Antibody replacements against a winged helix-turn-helix regulator

The target is a winged helix-turn-helix transcriptional regulator from Segatella copri, possibly a single domain of it.

Target sequence: MNHDETCKEIVTPNEQIPIGDNQQEIINFIVNSGKTDLKSISKATGLKVSRTRDYLEMLVDKGLIEVDGEYNKKIFKIKEIPNI

Starting antibody Fv, with heavy (H:) and light (L:) chains each numbered sequentially: VH: QVQLTESGPGLVAPSQSLSITCTVSGFSLDDPYFHWVRQPPGKGLEWLVVIDLFEEESYNSALKSRLSISKDNSKSQVFLKMNSLQTDDTAMYYCARSGGKSYWGQGTTLTVSS VL: DIELTQSPATLSVTPGDSVSLSCRASQSMDQFLHWYQQKSHESPRLLIKYTSEKESGIPSRFSGSGSGTDFTLSINSVETEDFGMYFCQQRDDGSRTFGGGTKLEIK

Predicted starting complex, target first:
Amino acid sequence: MNHDETCKEIVTPNEQIPIGDNQQEIINFIVNSGKTDLKSISKATGLKVSRTRDYLEMLVDKGLIEVDGEYNKKIFKIKEIPNI
Amino acid sequence: QVQLTESGPGLVAPSQSLSITCTVSGFSLDDPYFHWVRQPPGKGLEWLVVIDLFEEESYNSALKSRLSISKDNSKSQVFLKMNSLQTDDTAMYYCARSGGKSYWGQGTTLTVSS
Amino acid sequence: DIELTQSPATLSVTPGDSVSLSCRASQSMDQFLHWYQQKSHESPRLLIKYTSEKESGIPSRFSGSGSGTDFTLSINSVETEDFGMYFCQQRDDGSRTFGGGTKLEIK
Repeated sequence: MNHDETCKEIVTPNEQIPIGDNQQEIINFIVNSGKTDLKSISKATGLKVSRTRDYLEMLVDKGLIEVDGEYNKKIFKIKEIPNI
Repeated sequence: QVQLTESGPGLVAPSQSLSITCTVSGFSLDDPYFHWVRQPPGKGLEWLVVIDLFEEESYNSALKSRLSISKDNSKSQVFLKMNSLQTDDTAMYYCARSGGKSYWGQGTTLTVSS
Repeated sequence: DIELTQSPATLSVTPGDSVSLSCRASQSMDQFLHWYQQKSHESPRLLIKYTSEKESGIPSRFSGSGSGTDFTLSINSVETEDFGMYFCQQRDDGSRTFGGGTKLEIK
């Protein structure tokens, strides 16, 4: 499947959600890695674990990523957009 | 149709302990952010405690020695316990959820008086 | 320990005026600041999260801005239902501290 063509066709401009540089870097890592965890994101971005938690909570709160798993095994992935 | 409802004892004597229950409907407690916040009459909001996305409990440092938070997912309930009550603990007590959309209960009044 | 100082304590305006409410942090923050409204006899209501993101259902006349230590809630053309208390809240390193509040009242 062509990445660029498919993304343009299924992604309609709804609400623009503000994305800062650190947020974009985390999103890019999750996109490239698929499902990943707090420690992997902290290591890949160079952010402190505590700051990475802040950003992950914000990205979940903004609806850009999903969380799965329990307690200290939380896994993060990009929020899937239903097919239209 | 998310709802949060606080229930508590209303009136308590000084030096006693408080237990307030927040009953939740319309979402799962598995991944909620929960806060307890209080407001003395005619005053501002004072944060007490939160359970965050990572299941970490964080407490207002001035009150930490007297507070605990817990939840029972099977009953959809979140609990606040506060020990060694003083008259200046008189306030409206709110439970609230943040994350995604924010929801607040209507609050329950606690009066600490002899 | 981040402290939030809100100013002014009271702001008296006529409906239709545009106003700005200030929240200043004792230390530099990222975008981790929220704004709440509380009308008389009501629970607080989240208006703005993460400095500038409006909560669902909040009127377009509300907006948030700021960076570092300086944060602002703006209300364009105040309506009569907007009078009440406004609180800022920070979330950094587990803390969820509120500012002291600004009372928006009719002149």

All structures and binding changes here come from computer predictions, not measurements.

How does the starting design, the first parent, respond to H:L53M and H:F54E in CDR-H2, H:G99R in CDR-H3 and L:F32Y in CDR-L1?

Result: The modelled interaction gets much weaker. In the parent, H:L53 rests on target E57, H:F54 on L38, R53, L56 and F76, and L:F32 on R51, D54, Y55 and M58, while H:G99 grazes D61. The variant has no reliable placement, and no single replacement can be blamed.

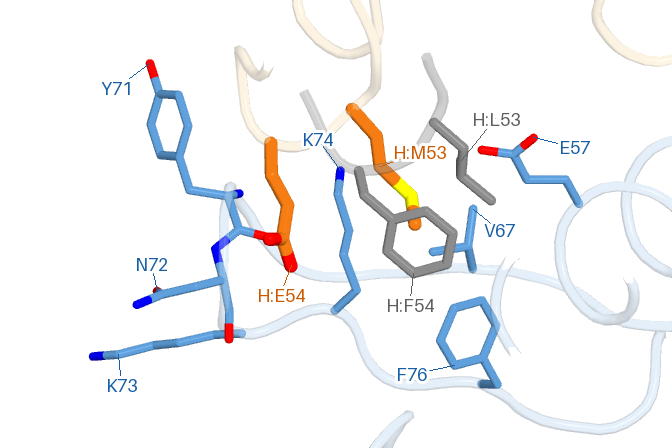
H:F54E and H:L53M overlaid on the parent's pose near target E57, K74 and F76, with old side chains gray, new ones orange and target residues blue. These views use one predicted model apiece and draw its polar contacts as dashes; some don't hold up in repeat predictions, and the text doesn't count them.

What does L:D93N do in CDR-L3?

Result: The predicted effect is neutral. The aspartate only skims target S50 and D54. Asparagine hydrogen-bonds to both, the latter through backbone, but this brings no net gain.

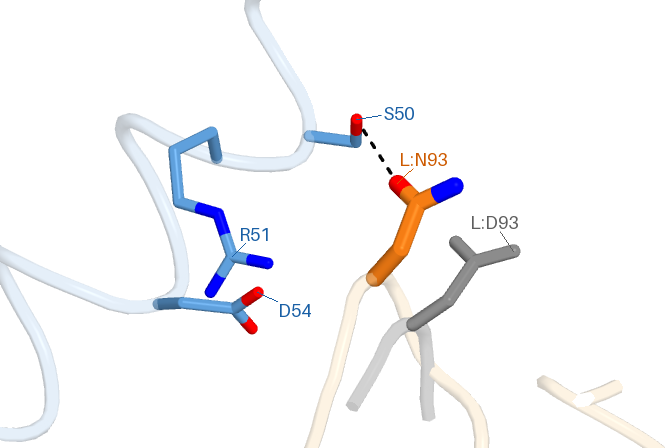
L:D93N with target S50, R51 and D54.

What happens with H:L53Q in CDR-H2?

Result: The modelled interaction weakens. Leucine lies against target E57 and makes a backbone hydrogen bond to it, whereas glutamine merely brushes E57 and K74. Neighboring H:F54 also loses target L56, suggesting that a polar side chain seats this loop less well.

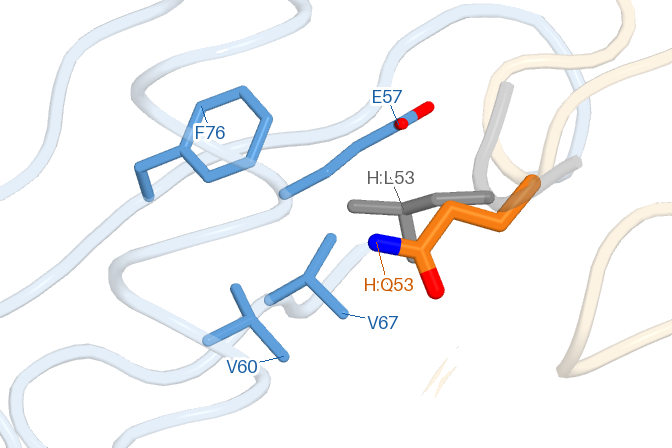
H:L53Q with target E57, V60, V67 and F76.

How does H:E55F fare in the same loop?

Result: Predicted binding stays about level. Glutamate and phenylalanine both lean on target Y71, so an aromatic partner for that ring seems to offer nothing extra.

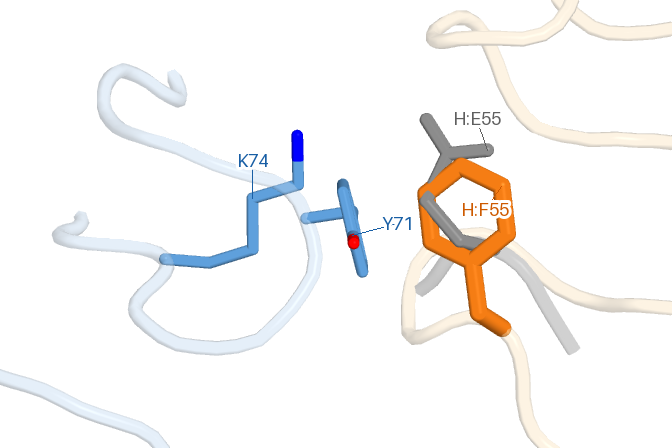
H:E55F with target Y71 and K74.

What follows from H:D52A, also in CDR-H2?

Result: The predicted effect is negative. Alanine removes a negative charge near target E57 but makes no lasting contact. H:L53 shifts from target E57 to R53, and H:F54 loses L56. The aspartate may help position the loop, outweighing any repulsion.

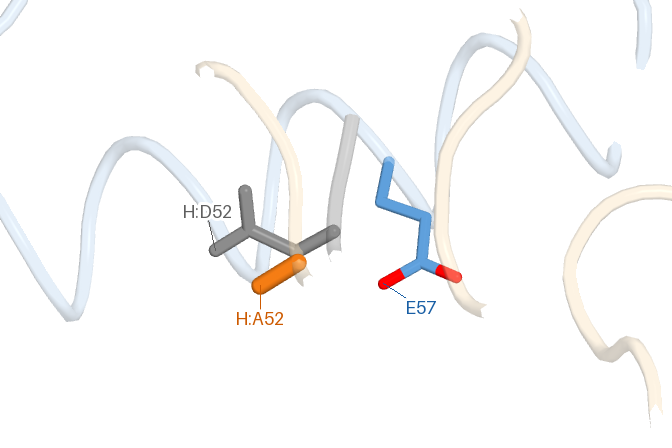
H:D52A with target E57.

What does L:F32D do in CDR-L1?

Result: The modelled interaction gets weaker, and the variant cannot be placed with confidence. Phenylalanine covers target R51, D54, Y55 and M58 along a helix. Aspartate probably offers too little surface and brings a like charge toward D54.

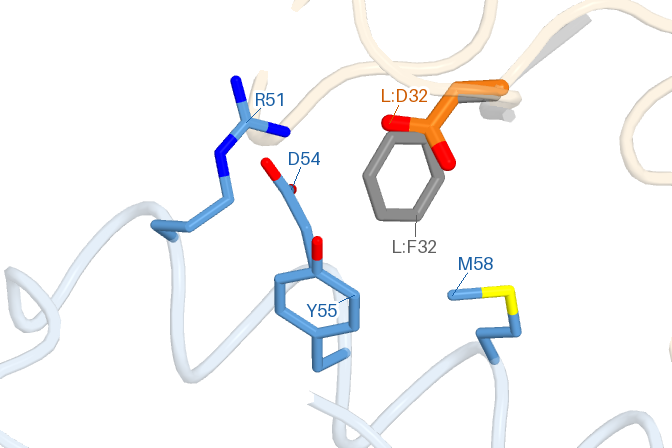
L:F32D overlaid on the parent's pose with target R51, D54, Y55 and M58.

What about H:F54D in CDR-H2?

Result: Predicted binding weakens. Aspartate keeps contact with target L38 and forms a salt bridge with R53, but gives up the ring's packing on L56 and F76. L:Y50 also loses its hydrogen bond to target D61. A charge pair appears to be a poor trade for filling this largely hydrophobic patch.

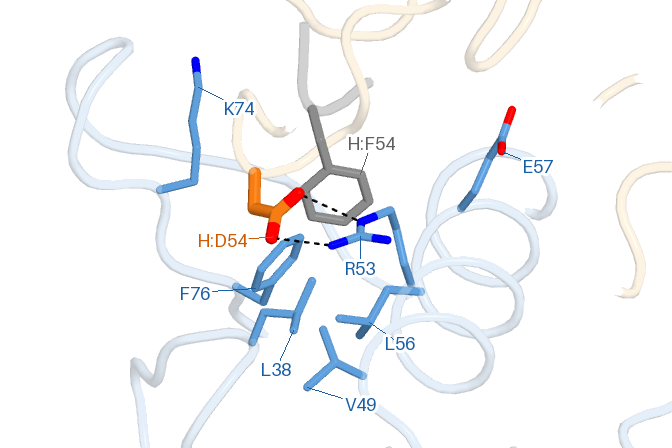
H:F54D with target L38, R53, L56 and F76.

How does L:Y50K fare in CDR-L2?

Result: The predicted effect is strongly negative. Tyrosine lies across target M58, D61 and K62 and hydrogen-bonds to D61. The lysine variant has no dependable pose. Although lysine could pair with D61, it lacks the flat ring and may be repelled by K62.

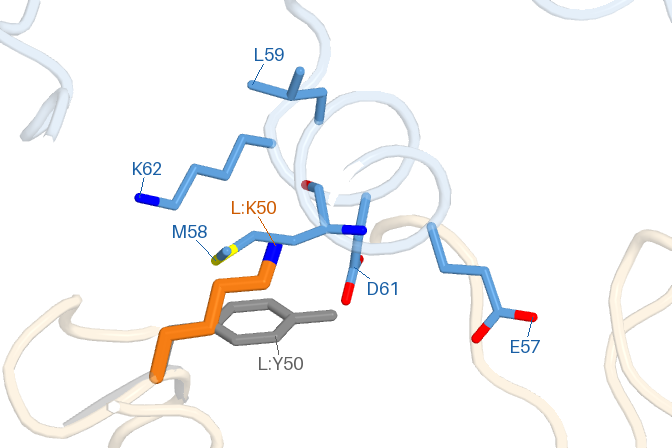
L:Y50K overlaid on the parent's pose with target M58, D61 and K62.

What happens with H:D30E in CDR-H1?

Result: The modelled interaction is essentially unchanged. Neither acid holds a steady contact with the target, so the extra length probably has nothing to act on.

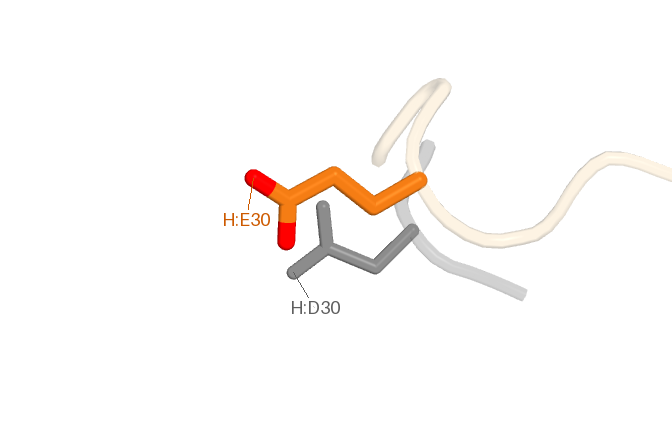
H:D30E, with no target residue close enough to draw.

What does L:Y50S do in CDR-L2?

Result: The modelled interaction becomes weaker. Serine still touches target M58 but loses tyrosine's contacts with D61 and K62, and a new salt bridge from L:R91 to D61 does not compensate. Together with the lysine variant, this suggests that the ring's breadth and the reach of its hydroxyl matter.

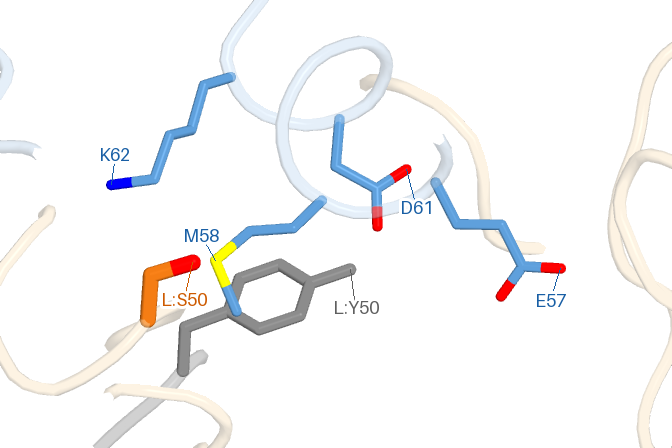
L:Y50S with target M58, D61 and K62.

How does the parent respond to H:L53V in CDR-H2?

Result: The predicted effect is about nil. Valine keeps the packing on target E57 without the backbone hydrogen bond. Elsewhere, salt bridges form from H:E55 to target K74 and from L:D30 to R51, while H:Y33 loses E57. Compared with glutamine, valine suggests that nonpolar packing matters more here than length.

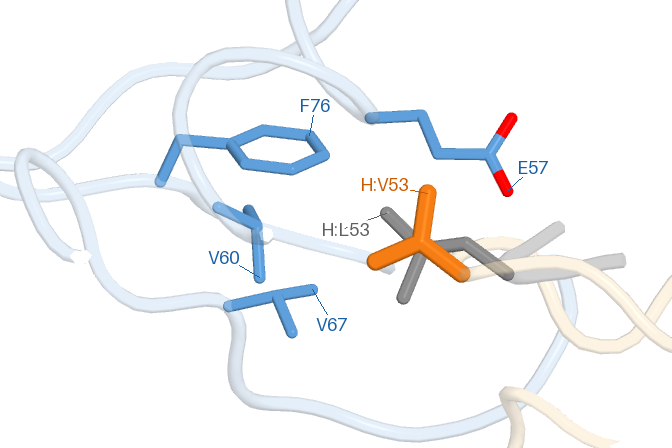
H:L53V with target E57, V60, V67 and F76.

What follows from L:R91K in CDR-L3?

Result: The modelled interaction gets stronger. Lysine retains arginine's packing and salt bridge with target E57 and adds a backbone hydrogen bond to R51. H:Y33 also gains a hydrogen bond to target D61. The slimmer cation may let the surrounding loops settle more closely. This variant becomes the parent.

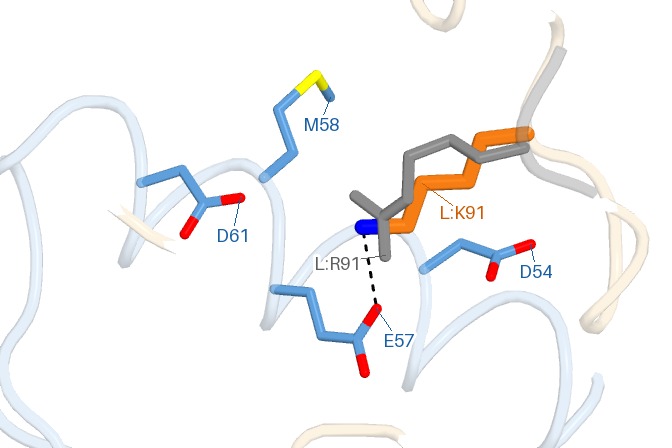
L:R91K with target D54, E57, M58 and D61.

What happens when H:D31N and H:Y33H in CDR-H1 join H:F54Y in CDR-H2 and L:D30E in CDR-L1?

Result: The predicted effect is negative. H:N31 loses a faint contact with target K74, H:H33 stays on E57 but lacks the hydrogen bond to D61, and H:Y54 keeps most of its patch but loses L56. L:E30 adds a salt bridge to target R51. The losses may outweigh that gain, but the individual effects cannot be separated.

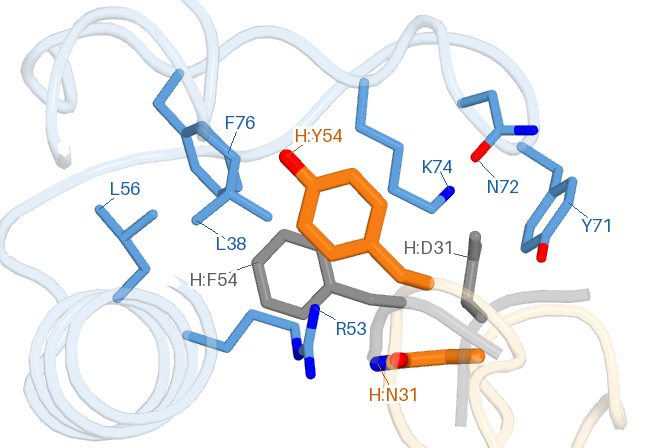
H:F54Y and H:D31N with target L38, R53, L56, K74 and F76.

What happens when H:F54M in CDR-H2 and H:G99R in CDR-H3 join framework replacement L:K49Y and L:D92F in CDR-L3?

Result: The predicted effect is positive. H:M54 keeps target L38, R53, K74 and F76, though not L56. L:F92 packs against target R51 in place of a salt bridge, removing a like charge beside D54. H:R99 only grazes target V60, D61 and V67, and L:Y49 has no lasting contact. Salt bridges also form from H:E55 to target K74 and from L:K91 to D61. No one replacement can take the credit, and all four pass into the new parent.

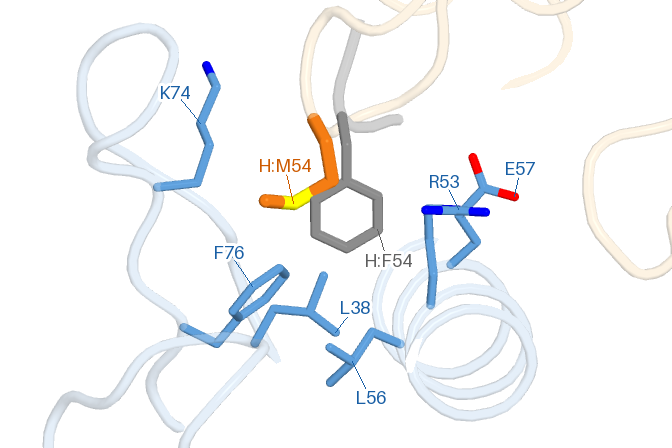
H:F54M with target L38, R53, L56, K74 and F76.

What does L:D30E do on its own in CDR-L1?

Result: The modelled interaction strengthens. Glutamate gives up aspartate's contact with target I19, keeps the hydrogen bond to Y55 and forms a salt bridge with R51, probably thanks to its longer reach. This replacement was also in the earlier group with weaker predicted binding, so a group's outcome need not describe each member. It is carried forward into the parent.

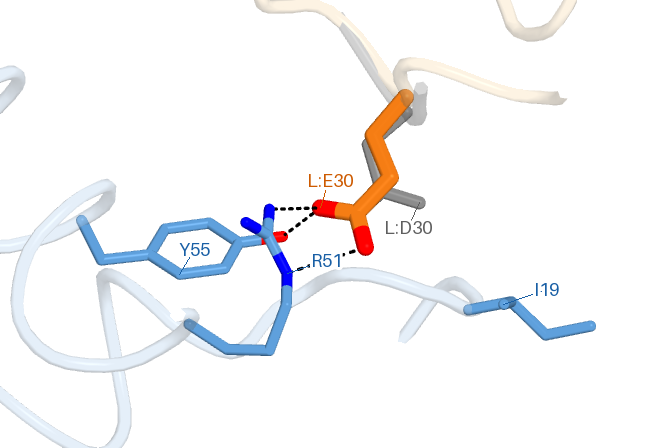
L:D30E with target I19, R51 and Y55.

How does H:Y33F fare in CDR-H1?

Result: Predicted binding hardly moves. Phenylalanine rests on target E57 as tyrosine does, and also touches V60. The hydroxyl seems dispensable in this parent, where it makes no steady hydrogen bond to the target.

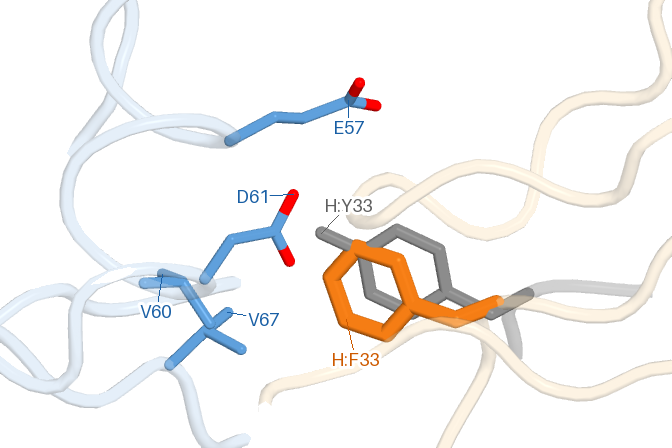
H:Y33F with target E57, V60, D61 and V67.

What does L:D93N in CDR-L3 do in the current parent?

Result: The predicted effect is again neutral. Aspartate now hydrogen-bonds to target S50 and forms a salt bridge with R51, but sits near the like charge of D54. Asparagine hydrogen-bonds to R51 instead, loses S50 and keeps the backbone bond to D54. Lost attraction and relieved repulsion may cancel.

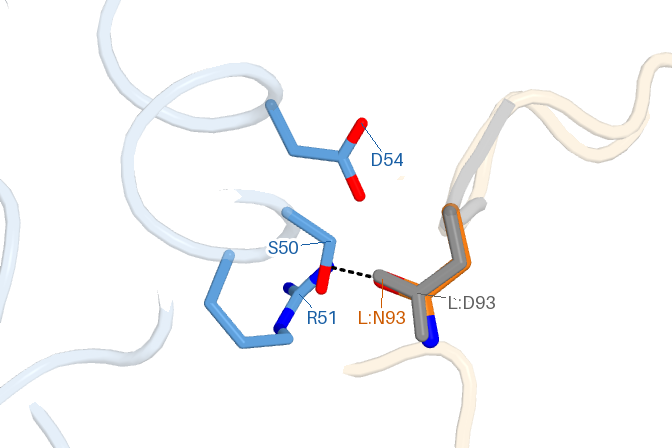
L:D93N with target S50, R51 and D54.

What follows from combining H:Y33H, H:L53A and H:R99G, across the heavy CDRs, with L:D93S in CDR-L3?

Result: The modelled interaction gets far weaker. H:H33 only skims target E57, and H:A53 loses leucine's packing on E57, V67 and F76. H:G99 retains just a faint touch on target D61, and L:S93 keeps only the backbone bond to D54. Shrinking several side chains at once probably loosens the fit, though each one's share is unknown.

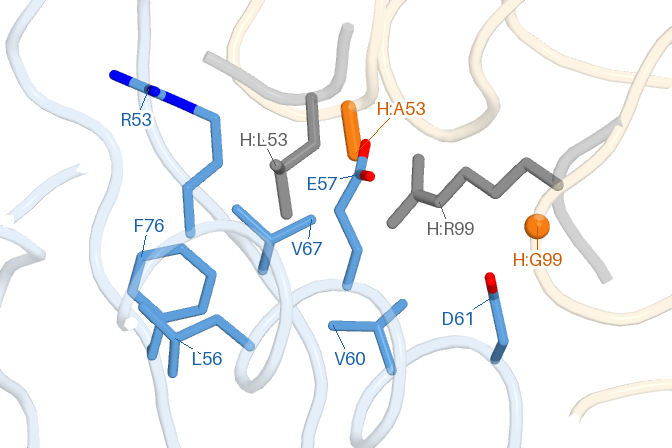
H:L53A and H:R99G with target E57, V60, D61, V67 and F76.

The best design carries H:F54M, H:G99R, L:D30E, L:K49Y, L:R91K and L:D92F. Its modelled interaction is much stronger than the starting design's, and its interface is predicted with confidence.

Final sequence: VH: QVQLTESGPGLVAPSQSLSITCTVSGFSLDDPYFHWVRQPPGKGLEWLVVIDLMEEESYNSALKSRLSISKDNSKSQVFLKMNSLQTDDTAMYYCARSRGKSYWGQGTTLTVSS VL: DIELTQSPATLSVTPGDSVSLSCRASQSMEQFLHWYQQKSHESPRLLIYYTSEKESGIPSRFSGSGSGTDFTLSINSVETEDFGMYFCQQKFDGSRTFGGGTKLEIK

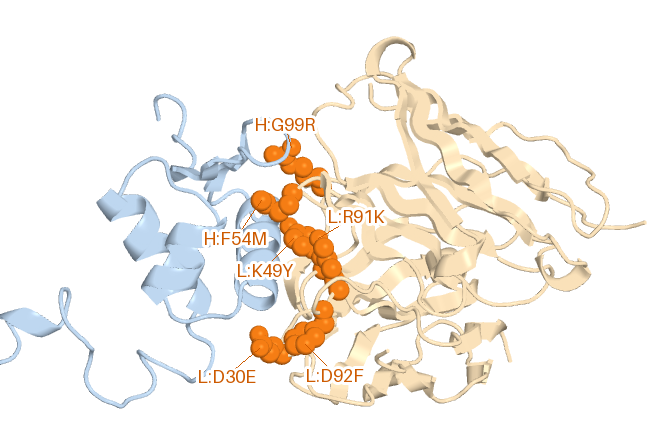
The final complex, with the target pale blue, the binder pale orange and side chains that differ from the start as orange spheres.

Against this target, the predictions favor broad aromatic cover of the helix running from R51 to K62, with phenylalanine at L:32 over Y55 and M58, and tyrosine at L:50 over M58, D61 and K62. They also favor nonpolar side chains in CDR-H2: leucine or valine at H:53 against target E57, and phenylalanine or methionine at H:54 against L38, R53 and F76, although methionine appears only alongside other replacements.

Around this packing, the predictions favor complementary charges of suitable size. Lysine at L:91 and arginine at L:96 meet target D61 and E57, glutamate at L:30 reaches R51, and glutamates at L:53 and H:55 pair with K62 and K74. Aspartate at H:52, which pairs with target R53 in the final design, is worth keeping despite its nearness to E57.

H:30, H:33, H:55 and L:93 tolerate the single replacements tried. The predictions argue against aspartate at L:32 or H:54, lysine or serine at L:50, glutamine at H:53, and trimming several contacting side chains together.